The target is a putative lumazine-binding protein from Hyphomicrobiales.

Target sequence: MSQLSAATQEDLVLDVIGGYLKGLREGDKSILSDVFLEDAKVMHLSFSDEKFAISGVPELLELIDDLHKQYDYVEEIHSEPIVAVSGPVASVHVPFVVKLGSAEVKGTDVFALIKVADKWKIANKLYGM

Starting minibinder sequence: SNSNIIVAGEEYTYEELKEAFEEKLKEFEDKGGDESDVELVKKIDQLENAINAVFNLFDYPKR

Here is the predicted structure of the unmutated complex.
């Protein structure tokens, strides 16, 4: 009789990241709002002037909506994520390729996650090219 | 700097991408802006879209 394996905390964290990828690909604000904490921050250096930029979930949702209006194809693909879990805190460091129509842009995501009410949520997304 | 931008299977730094765009735009201008050169117009559009993708992803939120 085969033994069913339980999902690890690492598996659950990666499922949340998978939700982000699905929400981005589909332009689904409901999925995106579910995987991010309400007060989550998205951070990067602005390309034009290298100034630090911080945005919240509303600004992220607006960006993703704008991407779907501008491009006939929107997808982020991850490779070889490095996951670390310590109690209620986790991180995911992962190279990405973002496909926007005919263009592809490579970079790296660093996600910070926290477990709230027995659910993992994204608290922070730091990214760069 | 890294070649982080891909257009039609070719990798570019941003500087190379901008230079390629400017080169194709000059070629178009030298041909009198002939929009019937479908392949040149397509290439210009692809390069411009890739430039725009960089700014969409990394100059957000807008000020």
């Amino acid at each position: 009789m085969s033994q069913l394996s339980a999902a690890t905390q690492e598996d659950l964290v990666l499922d949340v990241i998978g939700g982000y990828l699905k929400g981005l690909r589909e332009g689904d604000k409901s999925i995106l709002s579910d995987v991010f904490l309400e007060d989550a921050k998205v951070m990067h250096l602005s390309f034009s002037d290298e100034k630090f930029a911080i945005s919240g979930v509303p600004e992220l949702l607006e960006l993703i909506d704008d991407l779907h209006k501008q491009y006939d194809y929107v997808e982020e693909i991850h490779s070889e994520p490095i996951v670390a879990v310590s109690g209620p805190v986790a991180s995911v460091h992962v190279p990405f390729v973002v496909k926007l129509g005919s263009a592809e842009v490579k970079g790296t995501d660093v996600f910070a996650l926290i477990k709230v009410a027995d659910k993992w949520k994204i608290a922070n997304k730091l990214y760069g090219m | 700097s890294n070649s982080n931008i891909i257009v039609a299977g070719e990798e570019y730094t941003y500087e190379e991408l901008k230079e390629a765009f400017e080169e194709k735009l000059k070629e178009f201008e030298d041909k009198g802006g002939d929009e019937s050169d479908v392949e040149l117009v397509k290439k210009i559009d692809q390069l411009e879209n890739a430039i725009n993708a960089v700014f969409n992803l990394f100059d957000y939120p807008k000020r």

All structures and binding outcomes here are computational predictions, and none has been measured.

## Step 1: F55W

The starting design is the first template, the design a mutant has to beat. Its Phe55, in the second helix, rests against the target's Phe47. What does a larger ring, F55W, do?

Result: The mutation is predicted to be harmless but no help, so the template stays. Trp55 keeps Phe47 and reaches the target's Ser48, while binder Asp59 stops packing there, perhaps an even trade.

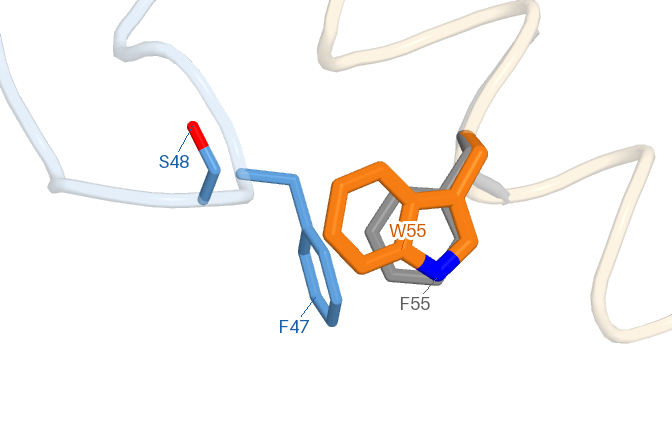
F55W beside Phe47 and Ser48, with the old side chain gray, the new one orange and target residues blue. Here and below, any dashes link polar atoms that lie close in one sampled model; the text counts only contacts that most of the models share.

## Step 2: Y14F + A53Q

Binder Tyr14, in the first helix, also touches the target's Phe47. Ala53, in the second, sits against target Leu100 and hydrogen-bonds to Tyr71 through its backbone. How does Y14F + A53Q fare?

Result: The pair underperforms in silico and is dropped. Phe14 keeps its contact. Gln53 reaches target Tyr71, Leu100 and Ala103, but swaps the bond to Tyr71 for one to Leu100's backbone. Glutamine may crowd this spot, though the step cannot separate the two mutations.

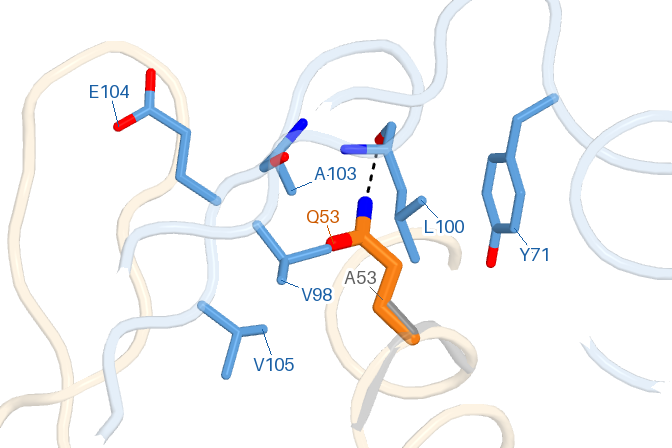
A53Q near target Tyr71, Leu100 and Ala103.

## Step 3: N49E + N56D

In the binder's second helix, Asn49 only grazes the target's Tyr71 and Ala103, while Asn56 hydrogen-bonds to Gln70 and Tyr71. What if both become acidic, with N49E + N56D?

Result: The predicted effect is positive, and this becomes the template. Glu49 lies against target Tyr71 and Gly101 and hydrogen-bonds to Ser102's side chain and backbone. Asp56 loses Gln70 but both bonds to and packs against Tyr71. The longer glutamate plausibly anchors the target's loop, although either mutation could be responsible.

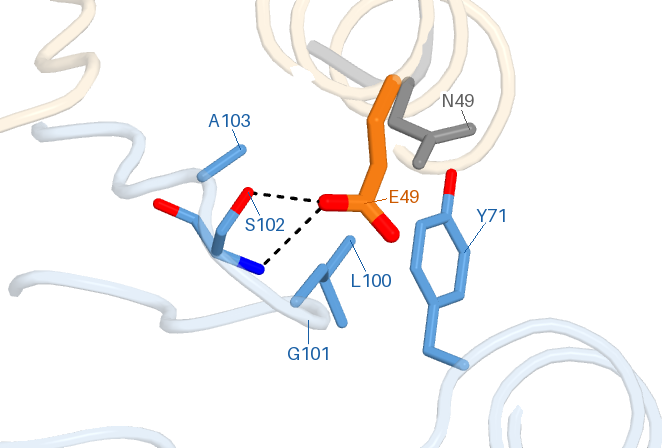
N49E with target Tyr71, Gly101 and Ser102.

## Step 4: D56S + L57Y

Binder Asp56 holds the target's Tyr71, and Leu57 nestles among target Val98, Leu100 and Val105. What follows from D56S + L57Y?

Result: By the model, this design is less likely to bind, and it is set aside. Ser56 bonds to target Gln70 instead of Tyr71. Tyr57 hydrogen-bonds to target Tyr20 and Glu76 but leaves Leu100 and Val105, and binder Phe58 loses its bond to His44 and its packing on Phe47. New bonds may not repay a disturbed fit.

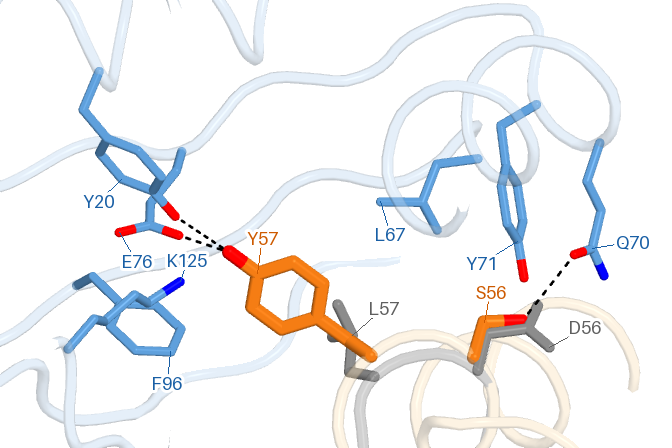
L57Y and D56S among target Tyr20, Gln70, Tyr71 and Glu76.

## Step 5: R63Q

Arg63, the binder's last residue, just brushes the target's Phe52 and Ala53. Does removing its charge with R63Q matter?

Result: The predicted effect is neutral, and the template is kept. Gln63 finds no stable partner, but arginine probably had little to lose.

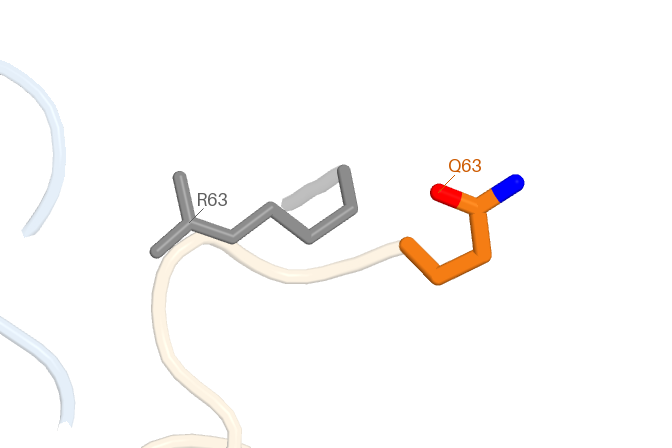
R63Q, with the old binder laid onto the new pose and no target residue close enough to draw.

## Step 6: E11A + F58W

Glu11, on the binder's second strand, forms a salt bridge with the target's Lys106. Phe58, ending the second helix, lies against target His44, Phe47, Tyr127, Gly128 and Met129. What does E11A + F58W bring?

Result: The pair performs on a par with the template in silico and is not adopted. The salt bridge disappears, while Trp58 keeps those neighbors and adds target Phe96 and Val105. Either both changes are minor or they cancel.

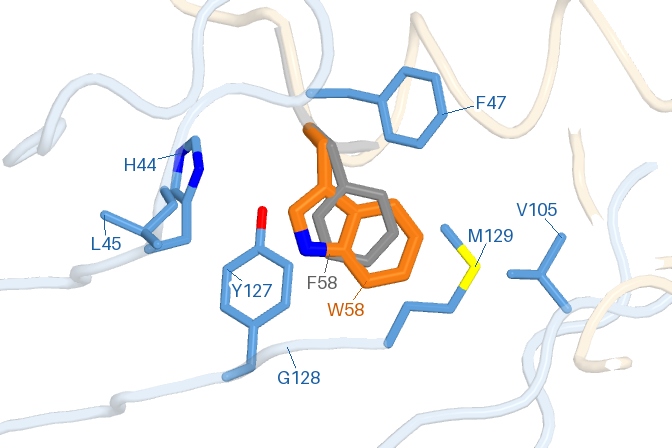
F58W among target His44, Phe47, Val105, Tyr127 and Met129.

## Step 7: N4R

Asn4, on the binder's first strand, pairs backbone to backbone with the target's Lys106 and touches Met129. How does the long, positive side chain of N4R fare?

Result: Binding is modelled as about equally likely, so Asn4 stays. Arg4 keeps both contacts, presumably because strand pairing depends little on this side chain.

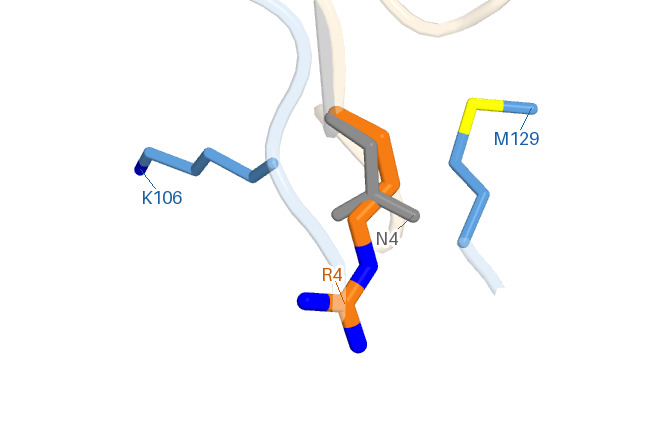
N4R beside target Lys106 and Met129.

## Step 8: N4H + D59E

Binder Asn4 pairs with the target's Lys106. Asp59, in the binder's tail, hydrogen-bonds to the backbone of target Phe47 and Ser48, and to Ser48's side chain. What about N4H + D59E?

Result: The pair is predicted to be harmless, without displacing the template. His4 preserves the pairing and Glu59 the hydrogen bonds, suggesting that either acid can serve this loop.

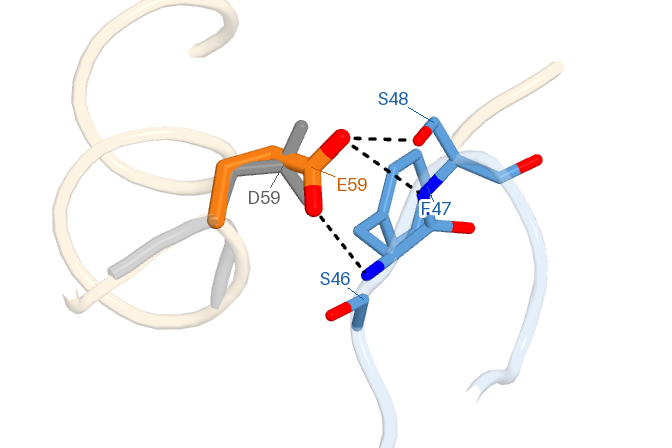
D59E beside target Ser46, Phe47 and Ser48.

## Step 9: E11N + F58L

Binder Glu11 bridges to the target's Lys106, and Phe58 fills the space by His44, Phe47, Tyr127 and Met129. How does E11N + F58L compare?

Result: The predicted effect is again neutral, and the template stands. Asn11 hardly reaches Lys106, while Leu58 keeps those four neighbors. The salt bridge looks dispensable, and position 58 apparently needs no aromatic ring.

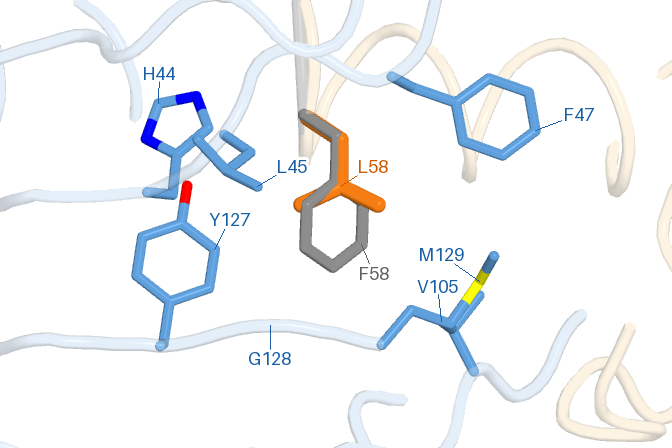
F58L among target His44, Phe47, Tyr127 and Met129.

## Step 10: F58D

Binder Phe58 has largely nonpolar surroundings, including the target's Phe47, Tyr127 and Met129. What happens with a small, charged residue, F58D?

Result: The mutation is predicted to be very harmful and is rejected. Asp58 hydrogen-bonds to target Ser46 and Ser48, abandoning Tyr127, Gly128 and Met129. Binder Phe55 and Asp59 also lose contacts with Phe47. Since tryptophan and leucine are tolerated, the likely requirement is hydrophobic bulk.

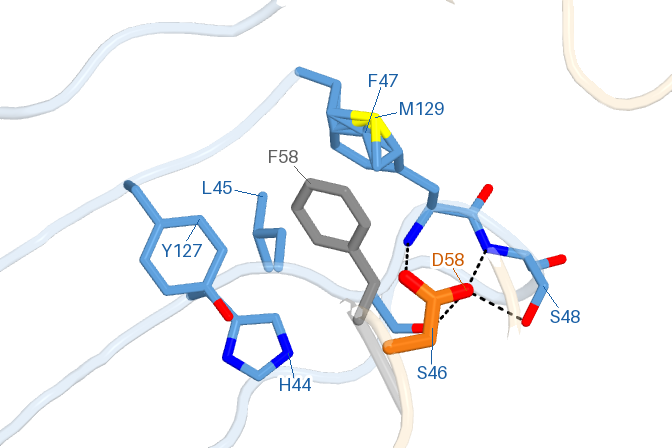
F58D with target Ser46, Phe47, Ser48, Tyr127 and Met129.

## Step 11: Y60F + P61R

In the binder's tail, Tyr60 lies along the target's helix at Glu59, Glu62 and Leu63, hydrogen-bonding to the last two. Pro61 only skims the target. What comes of Y60F + P61R?

Result: The design is about as likely to bind, by the model, and is not carried forward. Phe60 loses the hydrogen bonds but packs against target His44, Ser55 and Leu63, while Arg61 stays peripheral. The ring may matter more than its hydroxyl.

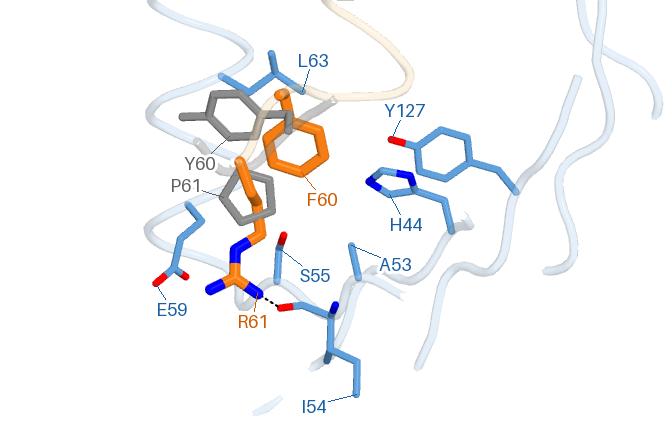
Y60F and P61R near target His44, Ser55 and Leu63.

## Step 12: I5F

Ile5, on the binder's first strand, leans on the target's Met129. How does an aromatic replacement, I5F, do?

Result: It underperforms in silico, so isoleucine remains. Phe5 keeps Met129 and adds target Val105, so the contacts do not explain the decline.

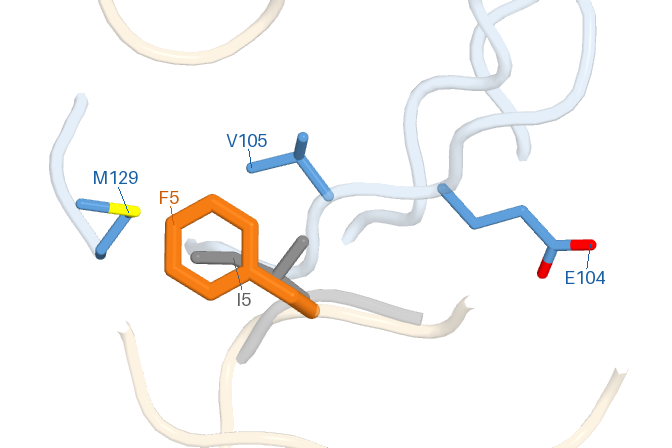
I5F near target Glu104, Val105 and Met129.

## Step 13: Y60W

Binder Tyr60 touches the target's Glu59, Glu62 and Leu63, and its backbone bonds to His44. What does Y60W change?

Result: The mutant outperforms the template in silico and replaces it. Trp60 packs against target Val42, His44, Ser55, Glu59, Leu60 and Leu63, keeps the backbone bond, and adds hydrogen bonds to His44 and Tyr127. Its double ring probably fills the space between helix and sheet better than a single ring.

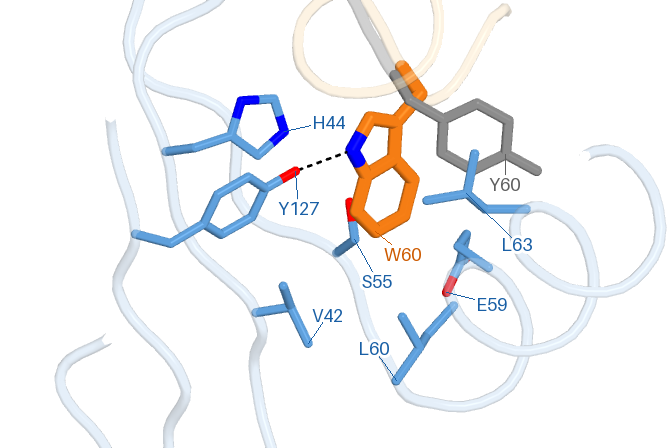
Y60W among target Val42, His44, Leu60, Leu63 and Tyr127.

## Step 14: E49H

Binder Glu49 touches the target's Tyr71 and Gly101 and hydrogen-bonds to Ser102. What is the effect of E49H?

Result: The predicted effect is negative, and glutamate is retained. His49 keeps Tyr71 and bonds to target Leu100's backbone but loses Gly101 and Ser102. Binder Trp60 also loses a bond to His44. A flexible carboxylate seems better suited to this loop.

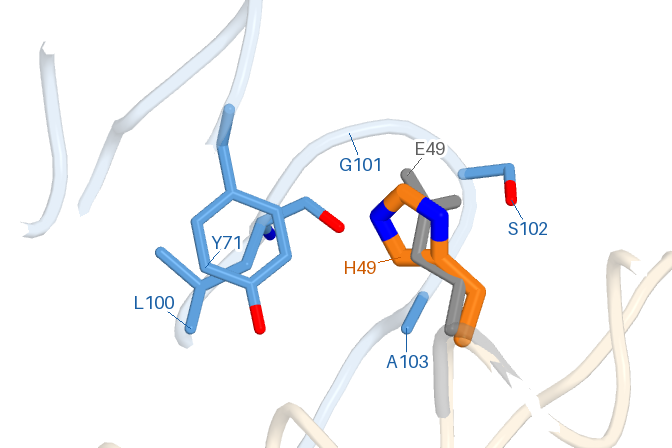
E49H with target Tyr71, Leu100, Gly101 and Ser102.

## Step 15: Y14F

Binder Tyr14 rests on the target's Phe47. What does Y14F do by itself?

Result: It is predicted to be harmless, with no gain, and the template holds. Phe14 keeps the contact, so the hydroxyl seems unnecessary. This points to A53Q as the trouble in step 2, although the template has since changed.

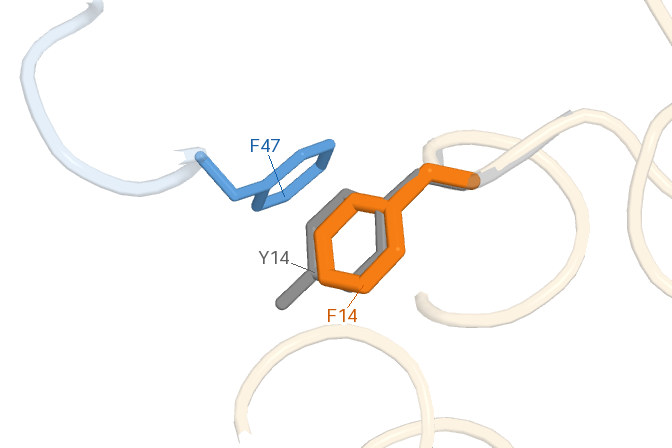
Y14F beside target Phe47.

## Step 16: D59Y + W60L

Binder Asp59 hydrogen-bonds to the target's Phe47 and Ser48, and Trp60 sits between Val42, His44 and Leu63. How does D59Y + W60L fare?

Result: By the model, the pair is less likely to bind, and it is discarded. Tyr59 makes only glancing contacts, Leu60 shifts to target Ser46 and Lys51, and binder Phe58 loses its bond to His44. The tail appears to lose its anchors, with neither mutation separately to blame.

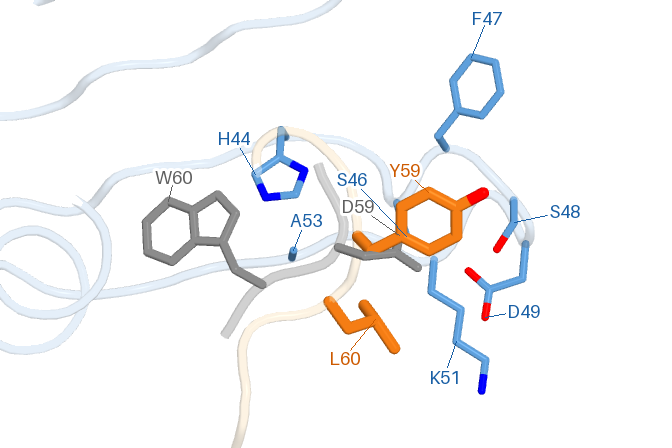
W60L and D59Y near target His44, Ser46, Ser48 and Lys51.

## What the target wants

The best design carries N49E + N56D + Y60W and far outperforms the start in silico, with a confidently predicted interface.

Final sequence: SNSNIIVAGEEYTYEELKEAFEEKLKEFEDKGGDESDVELVKKIDQLEEAINAVFDLFDWPKR

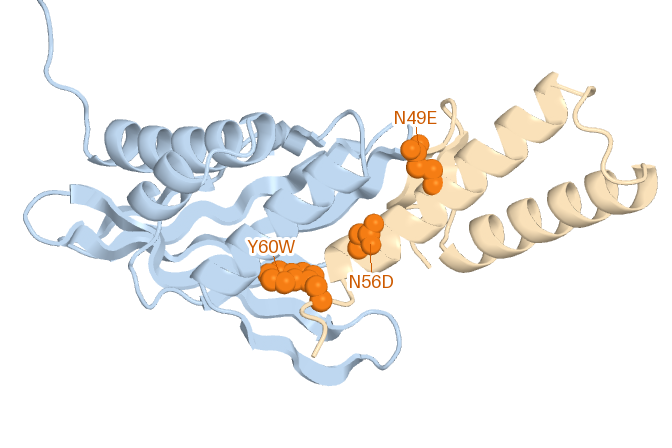
The final complex, with the target pale blue, the binder pale orange and side chains that differ from the start as orange spheres.

The predictions favor hydrophobic bulk at binder position 58, against the target's Phe47, Tyr127 and Met129, and tryptophan at 60, between its helix and sheet. Leu57 and a small Ala53 appear to suit the patch around target Leu100, while aromatics at 14 and 55 meet Phe47.

Around this core, the model favors glutamate at binder position 49 for the target's Ser102 loop, aspartate at 56 (introduced alongside it) for Tyr71, and either acid at 59 for the Phe47 and Ser48 backbone. Binder residues 4 and 6 pair with the target's strand through their backbones, and the side chains at 4, 11 and 63 look permissive.

Above all, the predictions argue against aspartate at 58. They also disfavor phenylalanine at 5, histidine at 49, probably glutamine at 53, and the pairs D56S + L57Y and D59Y + W60L. New contacts alone do not ensure better predicted binding, especially when existing anchors are lost.